# Side-chain replacements in an antibody Fv against a PTS transporter IIA subunit

A helical surface that mixes aromatic, polar and charged side chains poses a problem of balance: a binder has to cover the nonpolar groups while compensating for any polar group it takes out of water. The target here, subunit IIA of a PTS lactose/cellobiose transporter from the Terrabacteria group, presents such a surface to an antibody Fv. The structures and binding effects below, however plausible, are computed and not measured.

Target sequence: MADQAGSVEELANPPYEAVSFQIISFAGTAKSCYLEAIECAKRGEDPNELIEQGDEAFRAASEAHHQALQMEAQGTLGCGLLLIHAETILISAETIKGLLPTIVELAER

Starting Fv: VH: QVQLVQSGAEVKKPGASVKVSCKAFGYTFTHHNIHWVRQAPGQGLEWVGWINPHEGITNYAQKFQGRVTMTRDTSISTAYMELSRLRSDDTAVYYCARGHQRNRALDIWGQGTMVTVSS VL: DIQMTQSPSSVSASVGDRVTIACRASESIRKWLNWYQQRPGKAPQLLIYAASKLQSGVPSRFSGSGSGTDFTLTINSLQPEDFATYYCQQIYNLRYTFGGGTKLEIK

Numbering runs sequentially along each chain and follows no antibody scheme. Binder residues are labelled heavy or light, and numbered residues with neither label belong to the target. Each variant is made from and compared with the parent, the best design up to that point.

## 1. Light Y92H

Light Tyr92, in CDR-L3, lies against target Phe26 and forms hydrogen bonds to Glu63 and, through its backbone, to Gln22. Replacing it with histidine gives a large predicted loss. The variant cannot be placed on the target with confidence, so its contacts are unknown. The smaller, more polar imidazole may be a poor partner for Phe26.

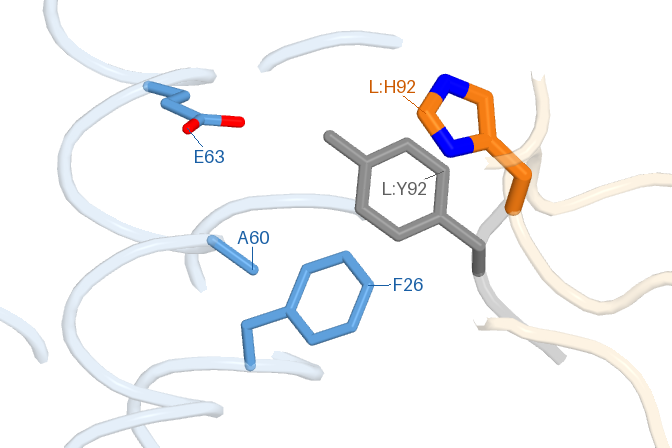
Light Y92H, with the old side chain in gray, the new one in orange, and target Phe26, Ala60 and Glu63 in blue. Throughout, dashed lines are the polar contacts of just the one model drawn; the discussion ignores those that don't recur across predictions.

## 2. Light W32L

Leucine replaces light Trp32 of CDR-L1, whose indole rests on target Phe26, Glu56 and Ala57. The variant ranks far lower than the parent. No reliable binding geometry emerges, but a short, branched side chain probably cannot stand in for a broad, flat ring across these residues.

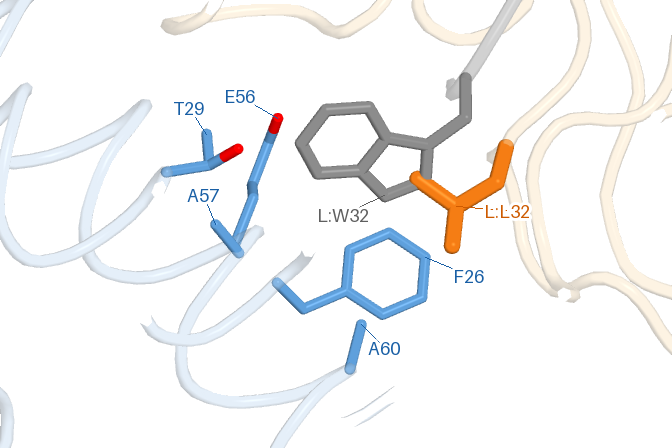
Light W32L beside target Phe26, Glu56, Ala57 and Ala60.

## 3. Light Y92F

Phenylalanine removes the hydroxyl with which light Tyr92 bonds to target Glu63, leaving the ring that meets Phe26. The ranking is essentially unchanged, and the parent is kept. Both the Phe26 contact and the backbone hydrogen bond to Gln22 persist, while the bond to Glu63 is gone. This suggests that the ring supplies most of the tyrosine's value.

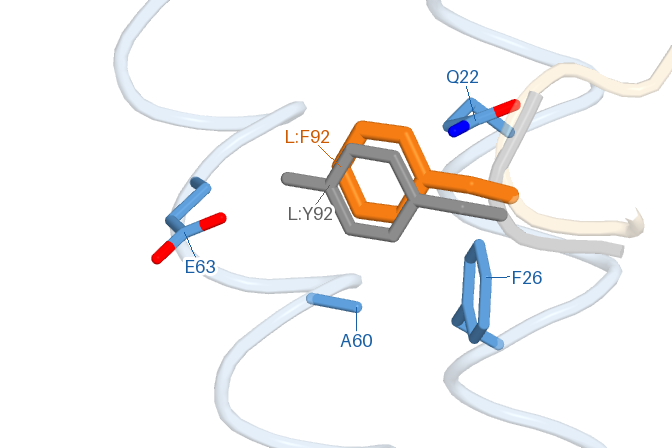
Light Y92F with target Gln22, Phe26, Ala60 and Glu63.

## 4. Light R30G

Light Arg30, in CDR-L1, forms salt bridges with target Glu56 and Glu63 while lying against the like-charged Arg59. With glycine in its place, the variant ranks about level with the parent and is not adopted. Glycine makes no lasting target contact, and elsewhere heavy Trp50 comes against Phe21. Relief of the repulsion from Arg59 may offset the missing salt bridges.

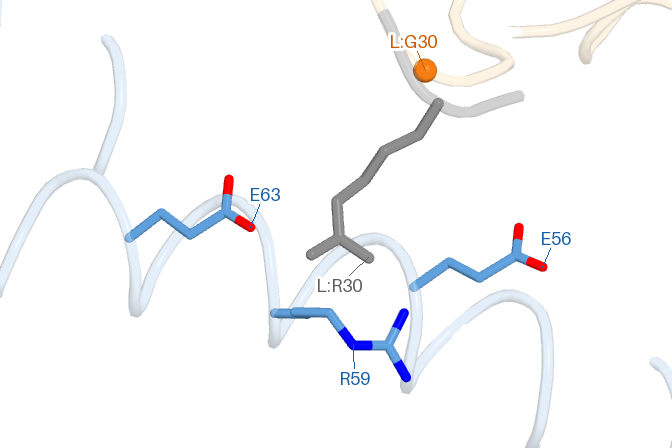
Light R30G near target Glu56, Arg59 and Glu63.

## 5. Light K53Q

Neutral glutamine replaces light Lys53 of CDR-L2, which forms a salt bridge with target Glu49. The calculation disfavors this change. Glutamine only grazes Glu49, and the backbone hydrogen bond from heavy Arg102 to target Gln53 also disappears. Losing a positive charge near an acidic part of the target is a plausible cause, although the lost hydrogen bond may contribute.

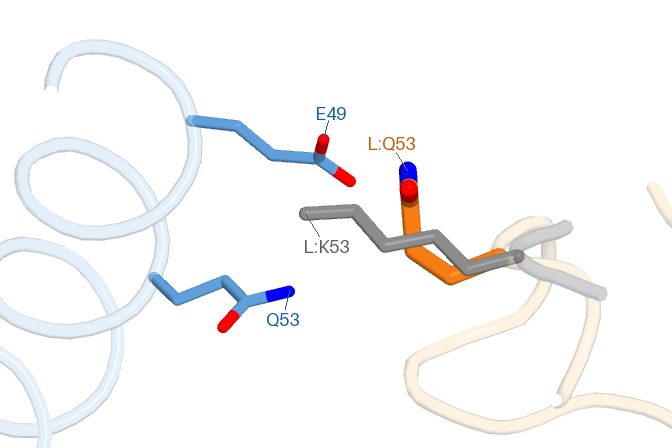
Light K53Q with target Glu49 and Gln53.

## 6. Heavy R102G

Heavy Arg102, in CDR-H3, lies along target Ser32, Cys33 and Glu36, and its backbone bonds to Gln53. Reducing it to glycine has little predicted effect, so the parent stands. Only the backbone bond remains at this position, and light Leu94 also loses its packing against Gln22. The arginine side chain appears to add little net benefit despite the surface it touches.

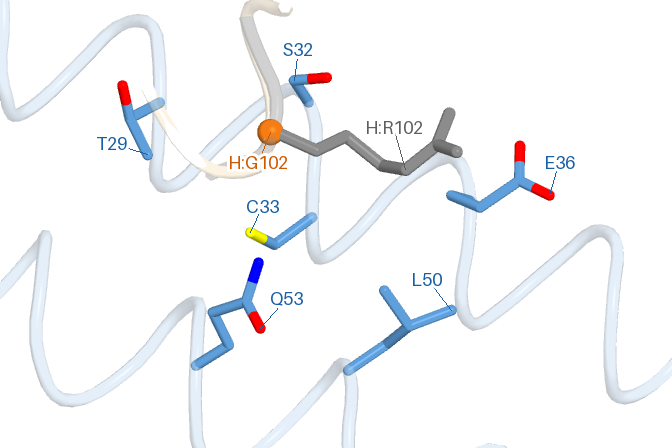
Heavy R102G among target Ser32, Cys33, Glu36 and Gln53.

## 7. Light W32Y

Tyrosine offers a smaller aromatic ring where light Trp32 covers target Phe26, Glu56 and Ala57. The variant is expected to bind about as well as the parent, which is retained. Tyrosine keeps only the Phe26 contact. Elsewhere, heavy Trp50 meets Phe21, heavy Arg104 bonds to Thr29 and light Arg95 pairs with Glu17, while heavy Glu55 loses its packing against His85. An aromatic face on Phe26 may be sufficient, though these other shifts could be compensating.

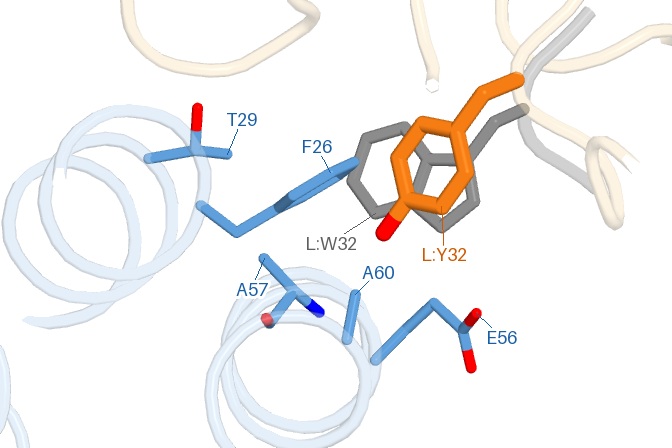
Light W32Y beside target Phe26, Glu56, Ala57 and Ala60.

## 8. Light Y92I

Isoleucine, nonpolar and branched at its beta carbon, replaces light Tyr92, which contacts target Gln22, Phe26 and Glu63. The result is strongly disfavored by the calculation. No dependable model of the complex is obtained. Taken with the histidine and phenylalanine variants, the outcome suggests that this position needs a benzene-type ring, and that hydrophobicity alone is not enough.

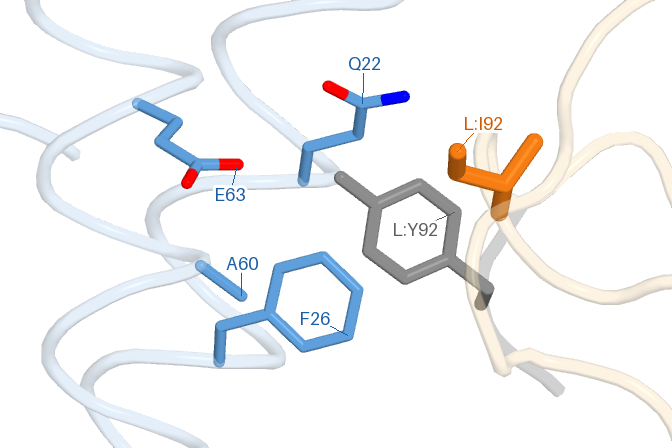
Light Y92I with target Gln22, Phe26, Ala60 and Glu63.

## 9. Light R30Y

Tyrosine takes the place of light Arg30, the residue that pairs with target Glu56 and Glu63 beside Arg59. Neither a clear gain nor a clear loss is predicted, and arginine stays. A hydrogen bond to Glu63 replaces the salt bridges. Since arginine, glycine and tyrosine all rank alike, this position seems to place few demands on size or charge.

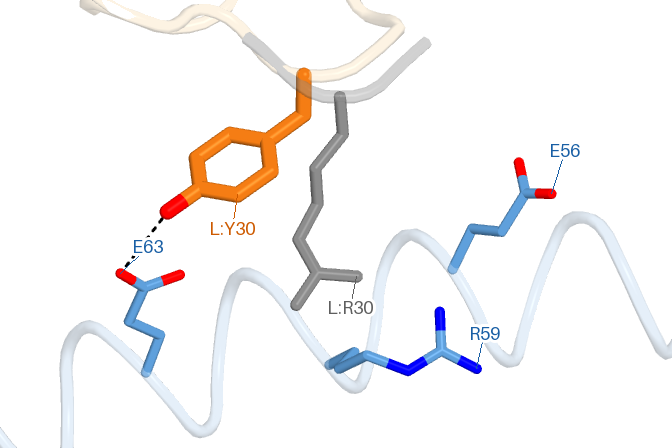
Light R30Y near target Glu56, Arg59 and Glu63.

## 10. Light L94I

Light Leu94, in CDR-L3, touches target Phe21 and Gln22 and makes a backbone hydrogen bond to the latter. Isoleucine moves the side-chain branch closer to the backbone. This variant ranks higher and becomes the parent. It preserves the earlier contacts and adds one with Ala18, so its shape probably fits this stretch of helix better.

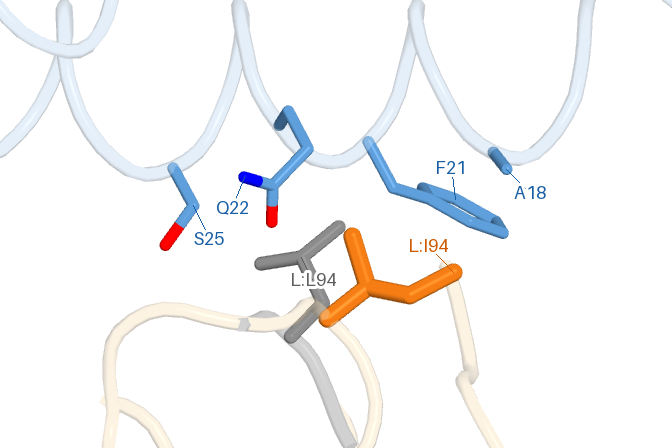
Light L94I with target Ala18, Phe21, Gln22 and Ser25.

## 11. Heavy Q101R

In the new parent, heavy Gln101 of CDR-H3 sits against target Gly28 and Ser32. Its side chain bonds to the Gly28 backbone, and its own backbone bonds to Thr29. With arginine here, the Fv is expected to be a weaker binder. The Thr29 and Ser32 contacts survive, but those with Gly28 do not. Heavy Arg102 also leaves Ser32, while heavy Trp50 gains Phe21. Glycine leaves the helix backbone exposed, and glutamine's amide probably fits that spot better than a longer, charged group.

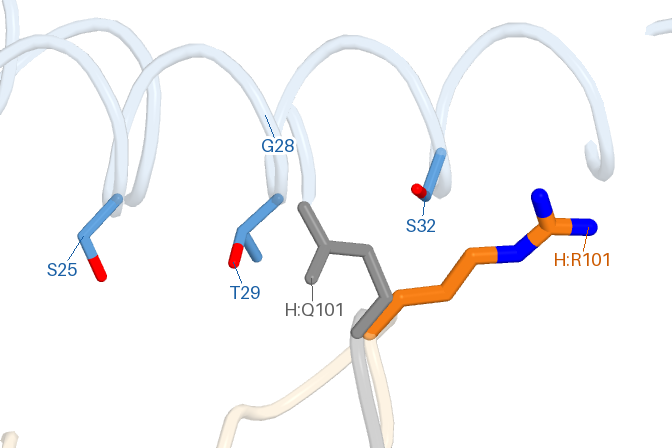
Heavy Q101R beside target Ser25, Gly28, Thr29 and Ser32.

## 12. Heavy R104S

Serine shortens heavy Arg104 of CDR-H3, which hydrogen-bonds to target Ser25 and lies across Phe26 and Thr29. The predicted loss is large. Serine bonds to Thr29 but no longer reaches Phe26. Heavy Gln101 loses its packing on Gly28 and its backbone bond to Thr29, and light Ile94 loses its backbone bond to Gln22. Removing bulk over Phe26 appears to loosen both CDR3 loops on the target.

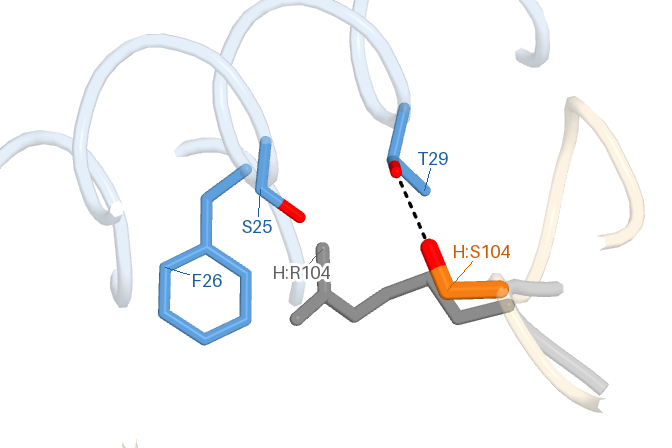
Heavy R104S with target Ser25, Phe26 and Thr29.

## 13. Heavy Q101Y

A tyrosine ring replaces heavy Gln101 at its contact with target Gly28, Thr29 and Ser32. The variant ranks far below the parent. Its placement on the target is too uncertain to assign contacts. A rigid ring may be too bulky this close to the helix, and it is unlikely to reproduce the amide's bond to the Gly28 backbone.

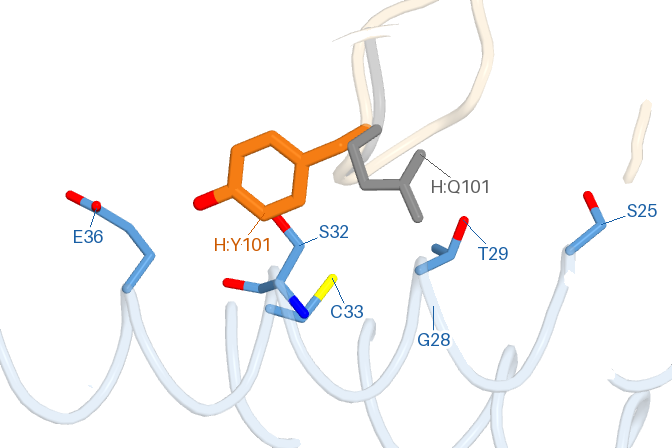
Heavy Q101Y laid onto the parent's pose, with target Gly28, Thr29, Ser32 and Glu36.

## 14. Light W32M

Flexible methionine replaces light Trp32 against target Phe26, Glu56 and Ala57. A loss is predicted. Methionine holds only Phe26, and the backbone bond from light Ile94 to Gln22 disappears, although heavy Trp50 gains Phe21 and light Arg95 pairs with Glu17. Tyrosine made the same local contact without a penalty, on the earlier parent, which points to a preference for a flat aromatic surface.

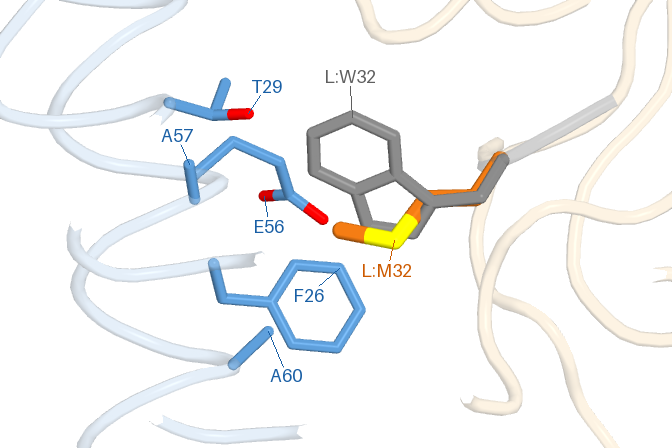
Light W32M beside target Phe26, Glu56, Ala57 and Ala60.

## 15. Heavy R104L

Leucine removes the charge and hydrogen-bond donors of the heavy Arg104 side chain, which contacts target Ser25, Phe26 and Thr29. The calculation favors the replacement, and it is carried forward alongside light L94I. Leucine rests on Phe26 without the Ser25 bond, and heavy Trp50 meets Phe21. Given the serine result, arginine's useful feature was probably its nonpolar stem. Leucine may provide similar cover without the cost of partly burying a charge.

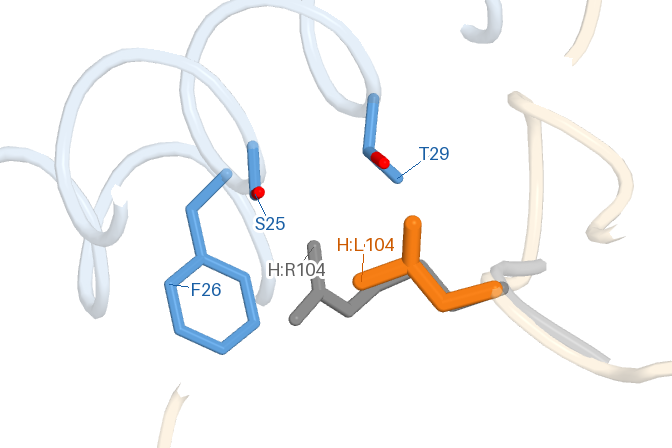
Heavy R104L with target Ser25, Phe26 and Thr29.

## 16. Heavy R102I

Isoleucine replaces heavy Arg102 along target Ser32, Cys33 and Glu36. The ranking hardly moves, and the parent is unchanged. Isoleucine touches the same residues and keeps the backbone bond to Gln53, which also gains a hydrogen bond from light Lys53. A positive charge seems unnecessary here, even next to Glu36.

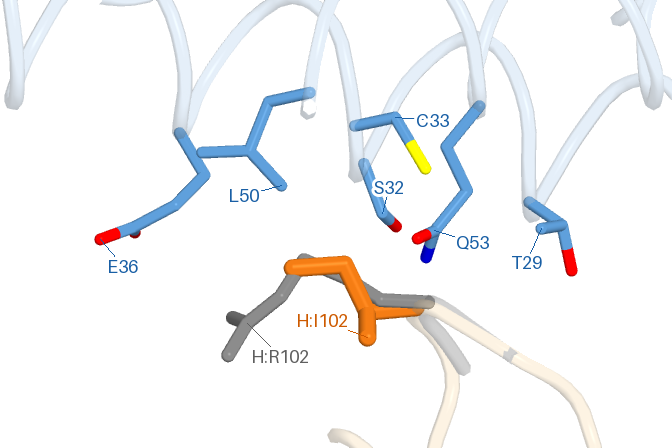
Heavy R102I among target Ser32, Cys33, Glu36 and Gln53.

## 17. Heavy R102Q

Glutamine puts a neutral, polar side chain where heavy Arg102 meets target Ser32, Cys33 and Glu36. Predicted binding is comparable to that of the parent, which is kept. Those contacts and the backbone bond to Gln53 are all preserved. That bond is common to every residue tried here, which may explain why side-chain identity matters so little.

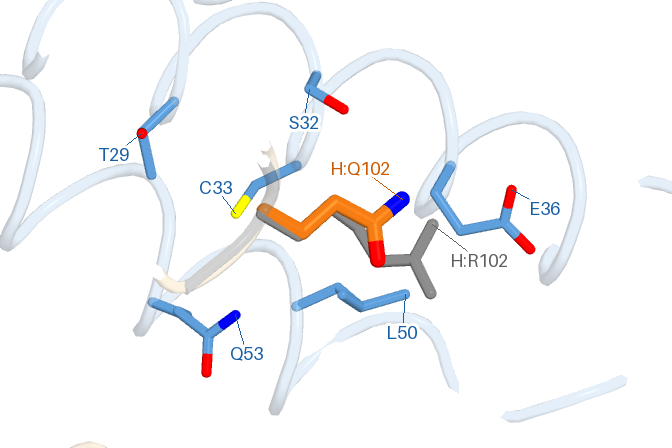
Heavy R102Q among target Ser32, Cys33, Glu36 and Gln53.

## 18. Light I94A

Alanine trims light Ile94, which touches target Ala18, Phe21 and Gln22 and bonds to Gln22 through its backbone. The variant is expected to be a stronger binder and becomes the parent. Alanine retains Ala18 and Phe21 but gives up both Gln22 contacts. Heavy Leu104 now reaches Ser25 and light Arg95 forms a salt bridge with Glu17, while heavy Glu55 loses its packing against His85 and light Lys53 its salt bridge with Glu49. A smaller side chain may let the Fv settle differently, but these mixed changes do not clearly explain the gain.

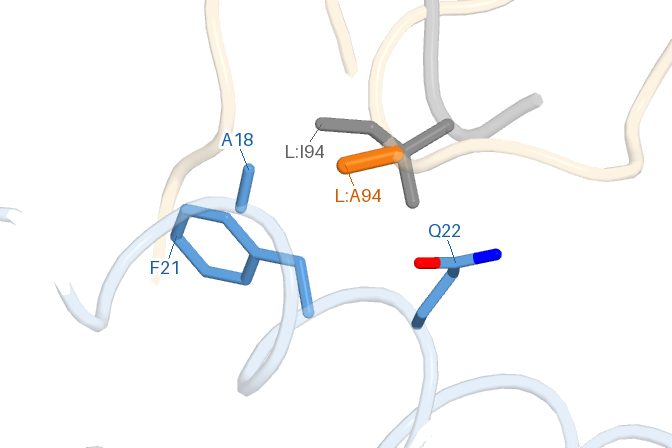
Light I94A with target Ala18, Phe21 and Gln22.

## The resulting design and what the predictions favor

The best design overall is variant 18, which differs from the start by heavy R104L and light L94A, the latter reached through isoleucine. It ranks far higher than the starting Fv, and its interface is modelled with confidence.

Final Fv: VH: QVQLVQSGAEVKKPGASVKVSCKAFGYTFTHHNIHWVRQAPGQGLEWVGWINPHEGITNYAQKFQGRVTMTRDTSISTAYMELSRLRSDDTAVYYCARGHQRNLALDIWGQGTMVTVSS VL: DIQMTQSPSSVSASVGDRVTIACRASESIRKWLNWYQQRPGKAPQLLIYAASKLQSGVPSRFSGSGSGTDFTLTINSLQPEDFATYYCQQIYNARYTFGGGTKLEIK

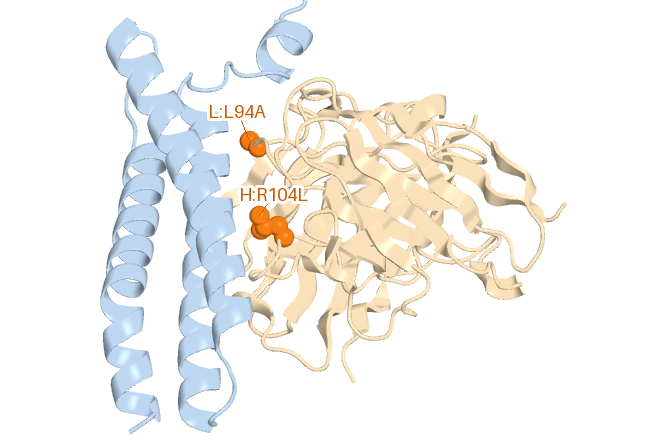
The whole final complex, with the target in pale blue, the binder in pale orange and the side chains that differ from the start as orange spheres.

The predictions favor a binder that surrounds target Phe26 with nonpolar surface from light positions 32 and 92 and heavy position 104. They call for tryptophan or tyrosine at light 32, tyrosine or phenylalanine at light 92, and hydrophobic bulk at heavy 104, where leucine ranks above arginine. Nearby, glutamine is preferred at heavy 101, against the backbone of Gly28. At light 94, alanine ranks best, and like isoleucine it touches both Ala18 and Phe21.

In the final model, heavy Trp50 and heavy Asn59 also cover Phe21, heavy Glu55 bonds to His85, and light Arg95 and the framework residue heavy Arg85 pair with Glu17 and Glu9, respectively. No replacement tests these positions. Light 30 and heavy 102 accept very different side chains. Lysine is preferred to glutamine at light 53, although the final design lacks its salt bridge, so that pairing is apparently not essential.

The replacements to avoid, by these predictions, are leucine or methionine at light 32, histidine or isoleucine at light 92, arginine or tyrosine at heavy 101, and a small polar residue such as serine at heavy 104. Close, well-shaped packing around Phe26 is favored more consistently than any individual salt bridge.